User: The target is Phloem protein 2, from Pentapetalae: MAELLNVCWLDVHGRFDMSKLSLGMTYEVAFVILIRSSGYGWQIPVNFRLTLSDGTKQEHKENLMEKPRGDWIEIKAGELSTSKHKEGEMEVYMFEHGGHWKSGLVLKGVLIRPKN

The starting minibinder is: MEIKYSARVKFKDGIPVFVLTILIKTDIGTIEFDLPNSLPPKYLDKVDNITDEDLQEIEEYQYKID

Here is the predicted structure of the unmutated complex.
């Protein structure tokens, strides 16, 4: 796990090879994070993006200030379908590129699980 | 599950950036994260000569790794 101590540019970029996923499935993709009670800078919405191997993007913003602190939470980045193929990489992003100081976000990882 | 950490300095648009990379191996695949941050000022004058010891010091200053 990695905690961000002092960051102006939040830019977490994950890559995942789809080759071990099952064909014909829909998967949920979510960041697993913890926001410390002492953390700050989360009043500005944070962007979450899932980029599929064909270049298709799913993107939304989350107000992390409104989320529970001190506990692990899951923030959905998007969904991916393996109905046609599962070649290439998907990419996941959690970012906010304003100049505001941010602190106290802990990244555990990303969950990729079937949506059934 | 196996987690590995590594660090490097790279240039983004001509600006030196410290990058922490987290590699997570799972049963269903490998996930690689890049976490960039600004290079601390005391290293800007030696950007071409950053040592492994420098990388460790920067990592410990900017991140808390568990």
């Amino acid at each position: 796990m990695a905690e961000l101590l002092n960051v102006c540019w939040l830019d977490v970029h994950g890559r995942f090879d789809m080759s071990k996923l099952s064909l014909g499935m829909t998967y949920e993709v979510a960041f697993v994070i913890l926001i410390r009670s002492s953390g700050y800078g989360w009043q500005i919405p944070v962007n979450f993006r899932l980029t599929l191997s064909d270049g298709t993007k799913q993107e939304h913003k989350e107000n992390l200030m409104e989320k529970p602190r001190g506990d692990w939470i899951e923030i959905k980045a998007g969904e991916l379908s393996t109905s046609k193929h599962k070649e290439g990489e998907m990419e996941v992003y959690m970012f906010e590129h304003g100049g505001h100081w941010k602190s106290g976000l802990v990244l555990k990882g990303v969950l990729i699980r079937p949506k059934n | 599950m196996e987690i590995k950490y590594s660090a490097r300095v790279k240039f983004k648009d001509g600006i030196p950036v410290f990058v922490l990379t987290i590699l997570i191996k799972t049963d269903i695949g490998t996930i690689e994260f890049d976490l960039p941050n600004s290079l601390p000022p005391k290293y800007l004058d030696k950007v071409d000569n950053i040592t492994d010891e420098d990388l460790q010091e920067i990592e410990e200053y900017q991140y808390k790794i568990d």

All structures and binding outcomes here are computed, and none is measured.

What does mutating binder Leu35 to Asp do?

Expert: It is expected to reduce affinity. Leu35, in the binder's third strand, rests against target Val12, while the variant has no reliable bound position. A charge probably suits this nonpolar spot poorly. The start remains the parent sequence, the best design so far.

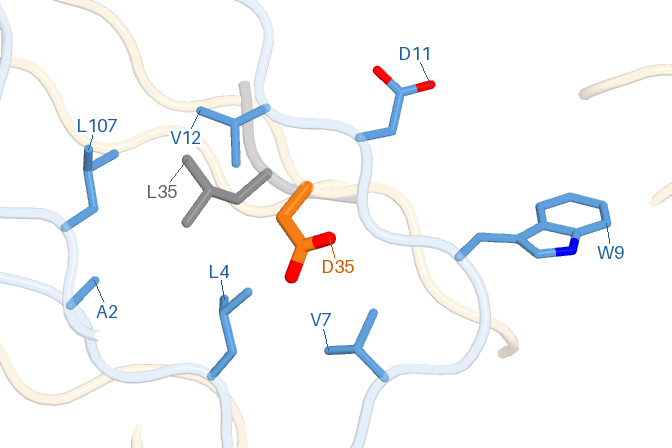
Leu35 to Asp, overlaid on the parent's pose near target Val12, with the old side chain gray, the new orange and target residues blue. Only one of the repeated predictions is pictured each time, with dashes for its possible hydrogen bonds; some don't hold up in repeat predictions, and the text doesn't count them.

User: What about binder Val47 to Ala with Asp66 to Asn?

Expert: Predicted binding is essentially unchanged, so neither is kept. Loop position 47 makes no lasting target contact either way. Asn66 loses Asp's packing against target Met1 but retains their backbone hydrogen bond, which may matter more.

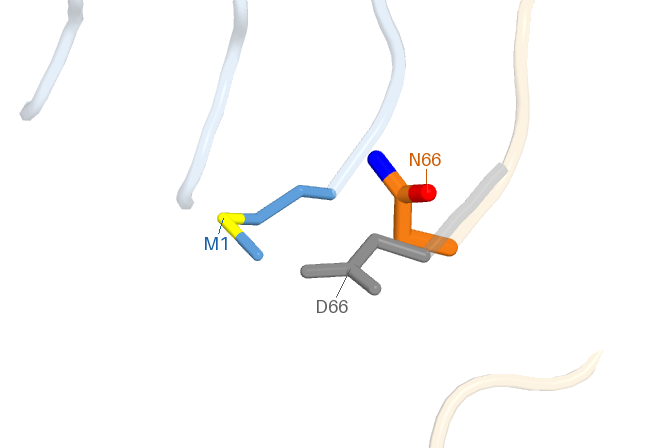
Asp66 to Asn beside target Met1.

User: And binder Glu32 to Gln?

Expert: It ranks about level, and the parent sequence stays. This third-strand residue gives up its salt bridge and packing with target Arg15 but keeps their backbone hydrogen bond. The charge seems dispensable in this design.

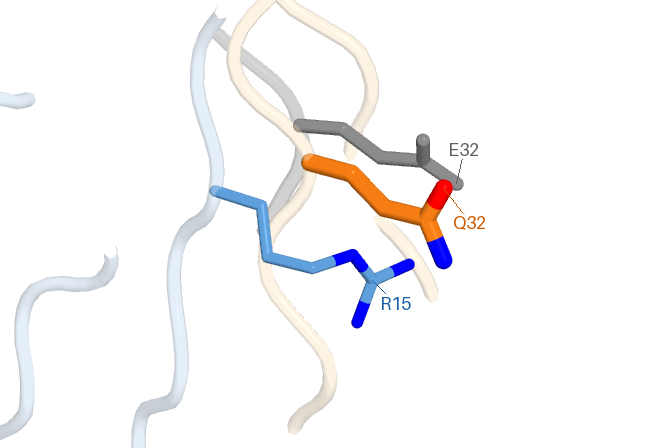
Glu32 to Gln beside target Arg15.

User: How does binder Tyr5 to Leu with Glu32 to Asn fare?

Expert: The pair is predicted to bind worse and is dropped. Loop residue Tyr5 hydrogen-bonds to the backbone of target Met1, and Glu32 pairs with target Arg15. The variant cannot be placed confidently, and this step does not separate the mutations.

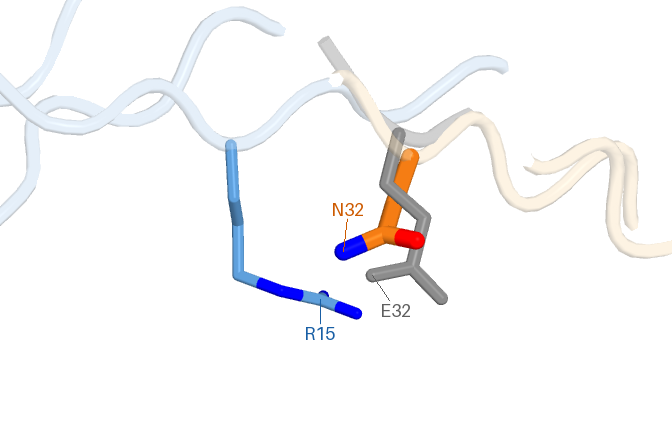
Glu32 to Asn near target Arg15.

User: What happens with binder Pro36 to Tyr?

Expert: Predicted binding is improved, and Tyr36 joins the parent sequence. Pro36 lies against target Asp11. Tyrosine keeps that contact, adds a backbone hydrogen bond with Asp11 and meets target Trp9. Proline lacks a backbone NH, so replacing it plausibly extends the third strand's pairing, while the aromatic ring adds packing.

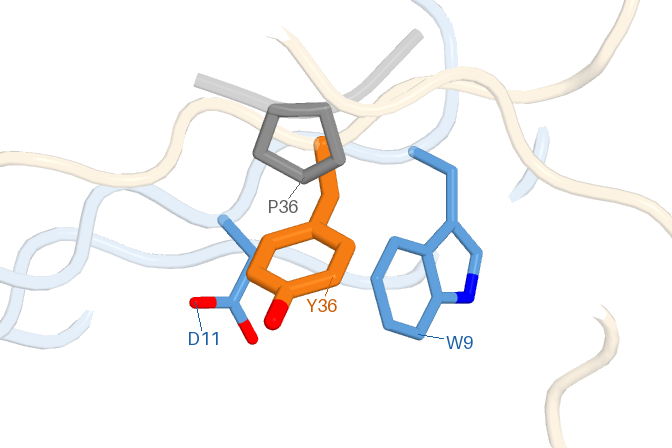
Pro36 to Tyr with target Trp9 and Asp11.

User: And binder Phe33 to Trp?

Expert: That ranks lower, so Phe33 stays. From the third strand, it nestles against target Val12, His13, Gly14 and Val110. Tryptophan also reaches target Phe31, Val92 and Gly109, but binder Ile3, Ile24 and Ile31 lose contacts. The larger ring may unsettle the surrounding fit.

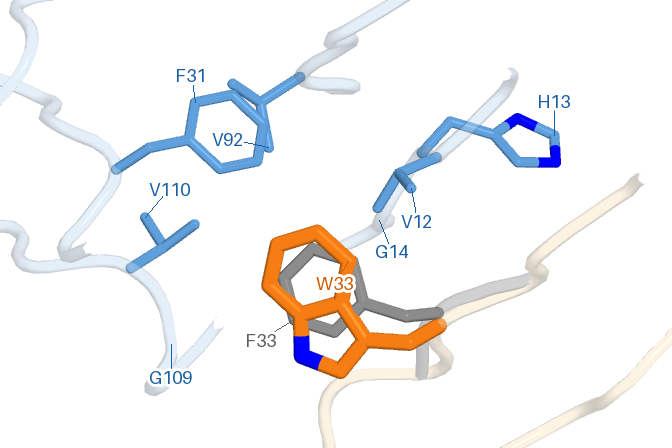
Phe33 to Trp among target Val12, Phe31, Val92 and Val110.

User: What does binder Tyr63 to Leu do?

Expert: It is expected to reduce affinity sharply and is discarded. Tyr63, in the fourth strand, covers target Leu4 and Val7, and with leucine no dependable complex emerges. Being hydrophobic is apparently not enough, so the ring or its hydroxyl may be needed.

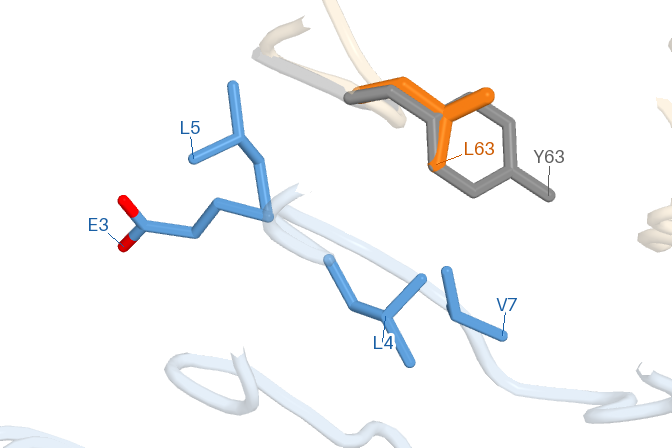
Tyr63 to Leu near target Leu4 and Val7.

User: How about binder Phe33 to His?

Expert: Predicted binding is reduced, and Phe33 remains. Histidine hydrogen-bonds to the backbone of target Val110 but forfeits phenylalanine's packing. Together with the tryptophan step, this suggests a site suited to a nonpolar ring of moderate size.

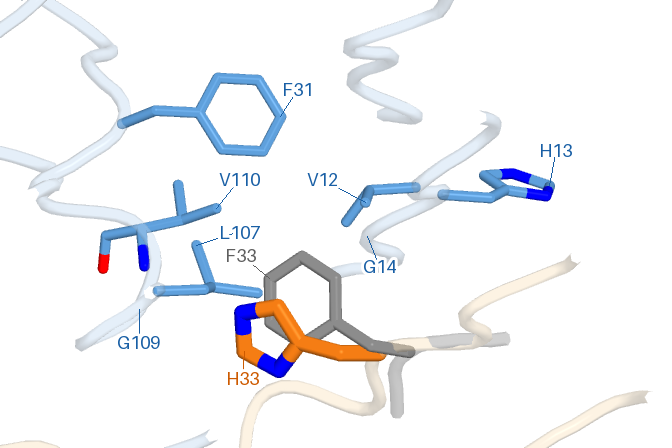
Phe33 to His among target Val12, Gly14 and Val110.

User: What of binder Ile22 to Ser with Lys64 to Leu?

Expert: This step ranks lower, so neither carries forward. Ile22, in the second strand, only grazes target Ala2, and serine makes no lasting contact. Leu64 preserves lysine's backbone bond with target Glu3 and its packing against target Leu5. Binder Ile3, Ile24 and Ile31 lose contacts, but neither mutation can be singled out as the cause.

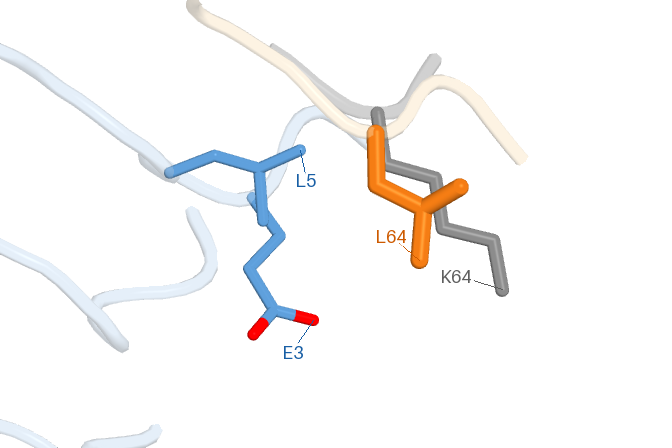
Lys64 to Leu beside target Glu3 and Leu5.

User: And binder Asn37 to Tyr with Tyr61 to Glu?

Expert: The variant is predicted to bind far worse and is set aside. Asn37 hydrogen-bonds to the target's loop backbone at Asn6, Cys8 and Trp9, while Tyr61, in the binder's helix, leans on target Asn6. No convincing bound arrangement remains. Bulk at 37 or the loss of the ring at 61 could be responsible.

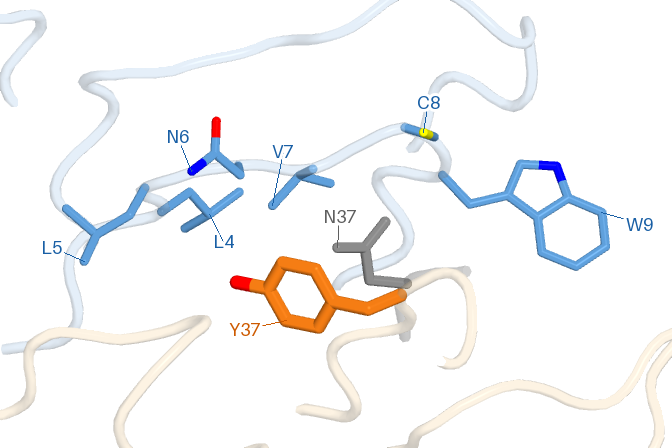
Asn37 to Tyr near target Asn6, Val7, Cys8 and Trp9.

User: What about binder Tyr63 to Leu with Asp66 to Gly?

Expert: Predicted binding is greatly reduced, and the parent sequence stands. The variant's placement is uncertain, leaving in doubt both the packing against target Leu4 and Val7 and the backbone bond with target Met1. Leu63 alone gives a similarly large drop, so glycine's effect is unknown.

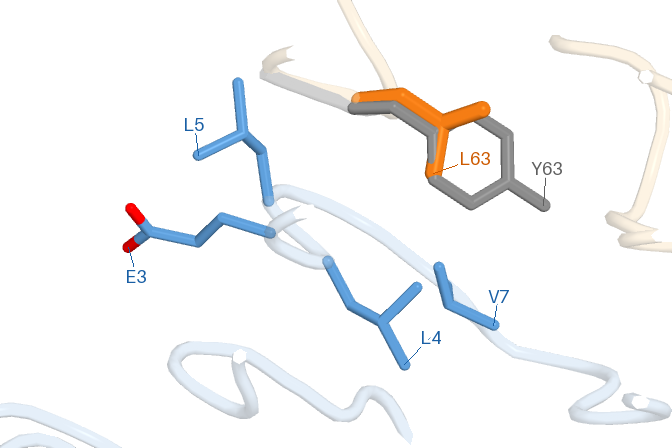
Tyr63 to Leu near target Glu3, Leu4, Leu5 and Val7.

User: How does binder Ile28 to Arg fare?

Expert: It is expected to enhance affinity, and Arg28 is carried forward. In this binder loop, isoleucine touches target Leu21 and Ile112. Arginine keeps both, reaches target Phe16 and Pro114, and hydrogen-bonds to the backbone of Ile112. Its long chain and polar tip probably let it both pack and bond.

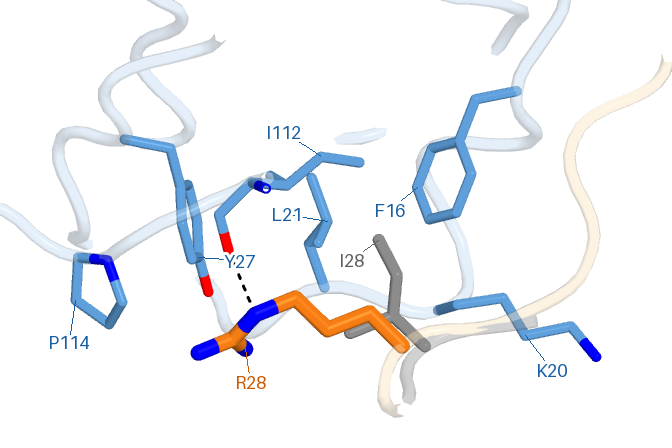
Ile28 to Arg with target Phe16, Leu21, Ile112 and Pro114.

User: And binder Val17 to Phe with Leu35 to Phe?

Expert: The pair ranks higher, and both enter the parent sequence. Val17, in the second strand, has no stable target contact, whereas Phe17 meets target Trp9. Leu35 contacts target Val12, and Phe35 extends this to target Ala2, Leu4 and Leu107. Fuller nonpolar coverage is a likely reason, consistent with the Asp35 result, though neither mutation is tested alone.

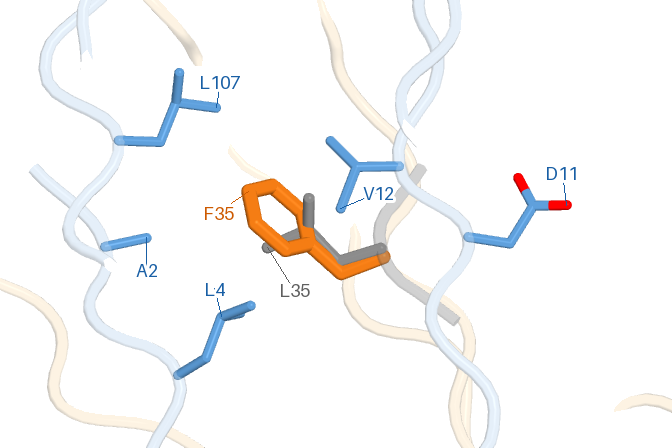
Leu35 to Phe among target Ala2, Leu4, Val12 and Leu107.

User: What does binder Gln62 to Leu do?

Expert: It is predicted to bind worse, so Gln62 stays. Both residues make backbone bonds from the helix to target Leu5 and Asn6, so the direct contacts do not explain the drop. The effect may be indirect, since binder Tyr36 loses its packing with target Trp9, and binder Asn37 its bond to target Asn6.

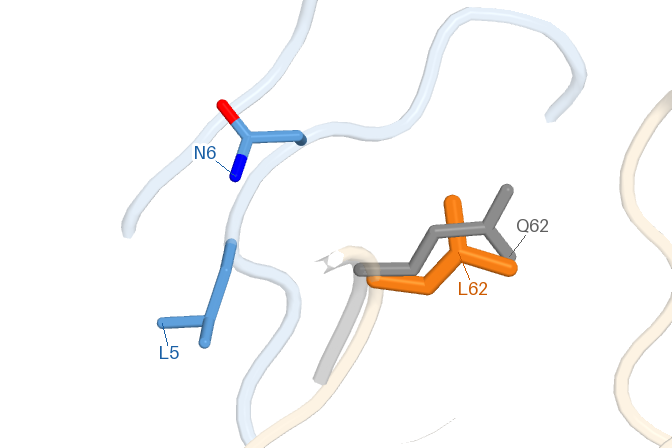
Gln62 to Leu beside target Leu5 and Asn6.

User: How about binder Lys64 to Arg?

Expert: Predicted binding is about the same, and Lys64 is retained. Arginine keeps the backbone bond with target Glu3 and the packing against target Leu5. It adds a salt bridge to Glu3 but sits near the positive target Arg36, so attraction and repulsion may cancel.

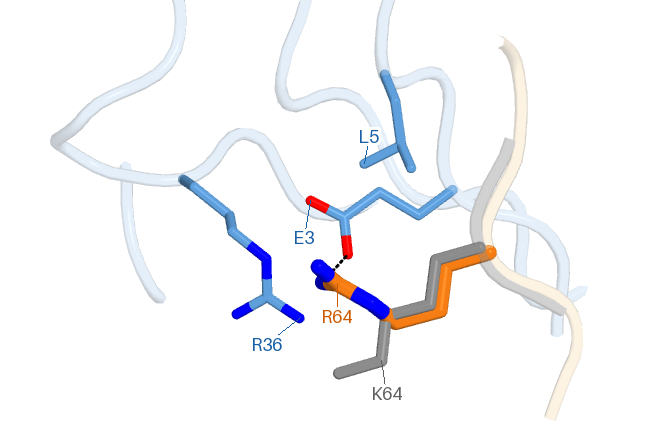
Lys64 to Arg with target Glu3, Leu5 and Arg36.

User: What does binder Glu32 to Gln do in the current parent sequence?

Expert: Here it ranks far lower and is not kept. Glu32 only brushes target His13, Gly14 and Arg15, while Gln32 forms a backbone bond with Arg15. Binder Tyr36 loses its packing with target His13, and binder Ile65 with target Ala2, but this hardly explains so large a drop. The same mutation is neutral in the starting design, so its effect appears to depend on the surrounding sequence.

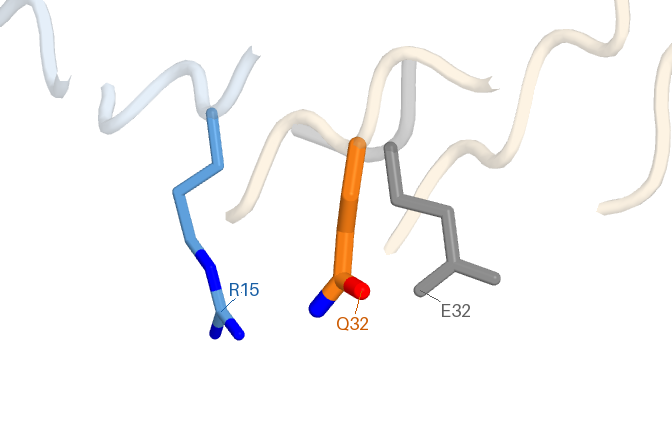
Glu32 to Gln next to target Arg15.

User: Which design is best overall, and what does this target want from a binder?

Expert: The best combines Val17 to Phe, Ile28 to Arg, Leu35 to Phe and Pro36 to Tyr, and is predicted to bind far better than the start: MEIKYSARVKFKDGIPFFVLTILIKTDRGTIEFDFYNSLPPKYLDKVDNITDEDLQEIEEYQYKID

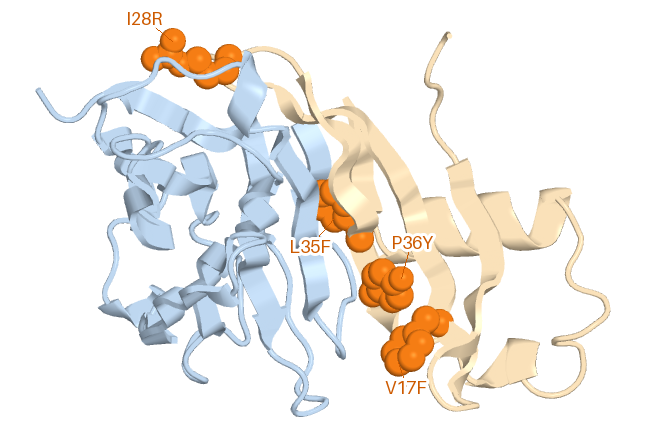
The final complex, with the target pale blue, the binder pale orange and side chains that differ from the start as orange spheres.

The predictions favor backbone pairing supported by aromatic packing. Binder Asp34 and Tyr36 pair with target His13 and Asp11, while binder Gln62, Lys64 and Asp66 pair along the target's N-terminal stretch. Binder Phe33, Phe35 and Tyr63 cover nonpolar surface around target Val12 and Leu4, and binder Phe17 and Tyr36 meet target Trp9. Binder position 28 suits a long side chain that can both pack and hydrogen-bond at target Ile112.

They also favor keeping the binder's Glu32, polar Gln62, and the Asn37 and Tyr61 pair by the target's loop. In the binder, they disfavor aspartate at 35, proline at 36, a larger or more polar ring at 33, and especially leucine at 63.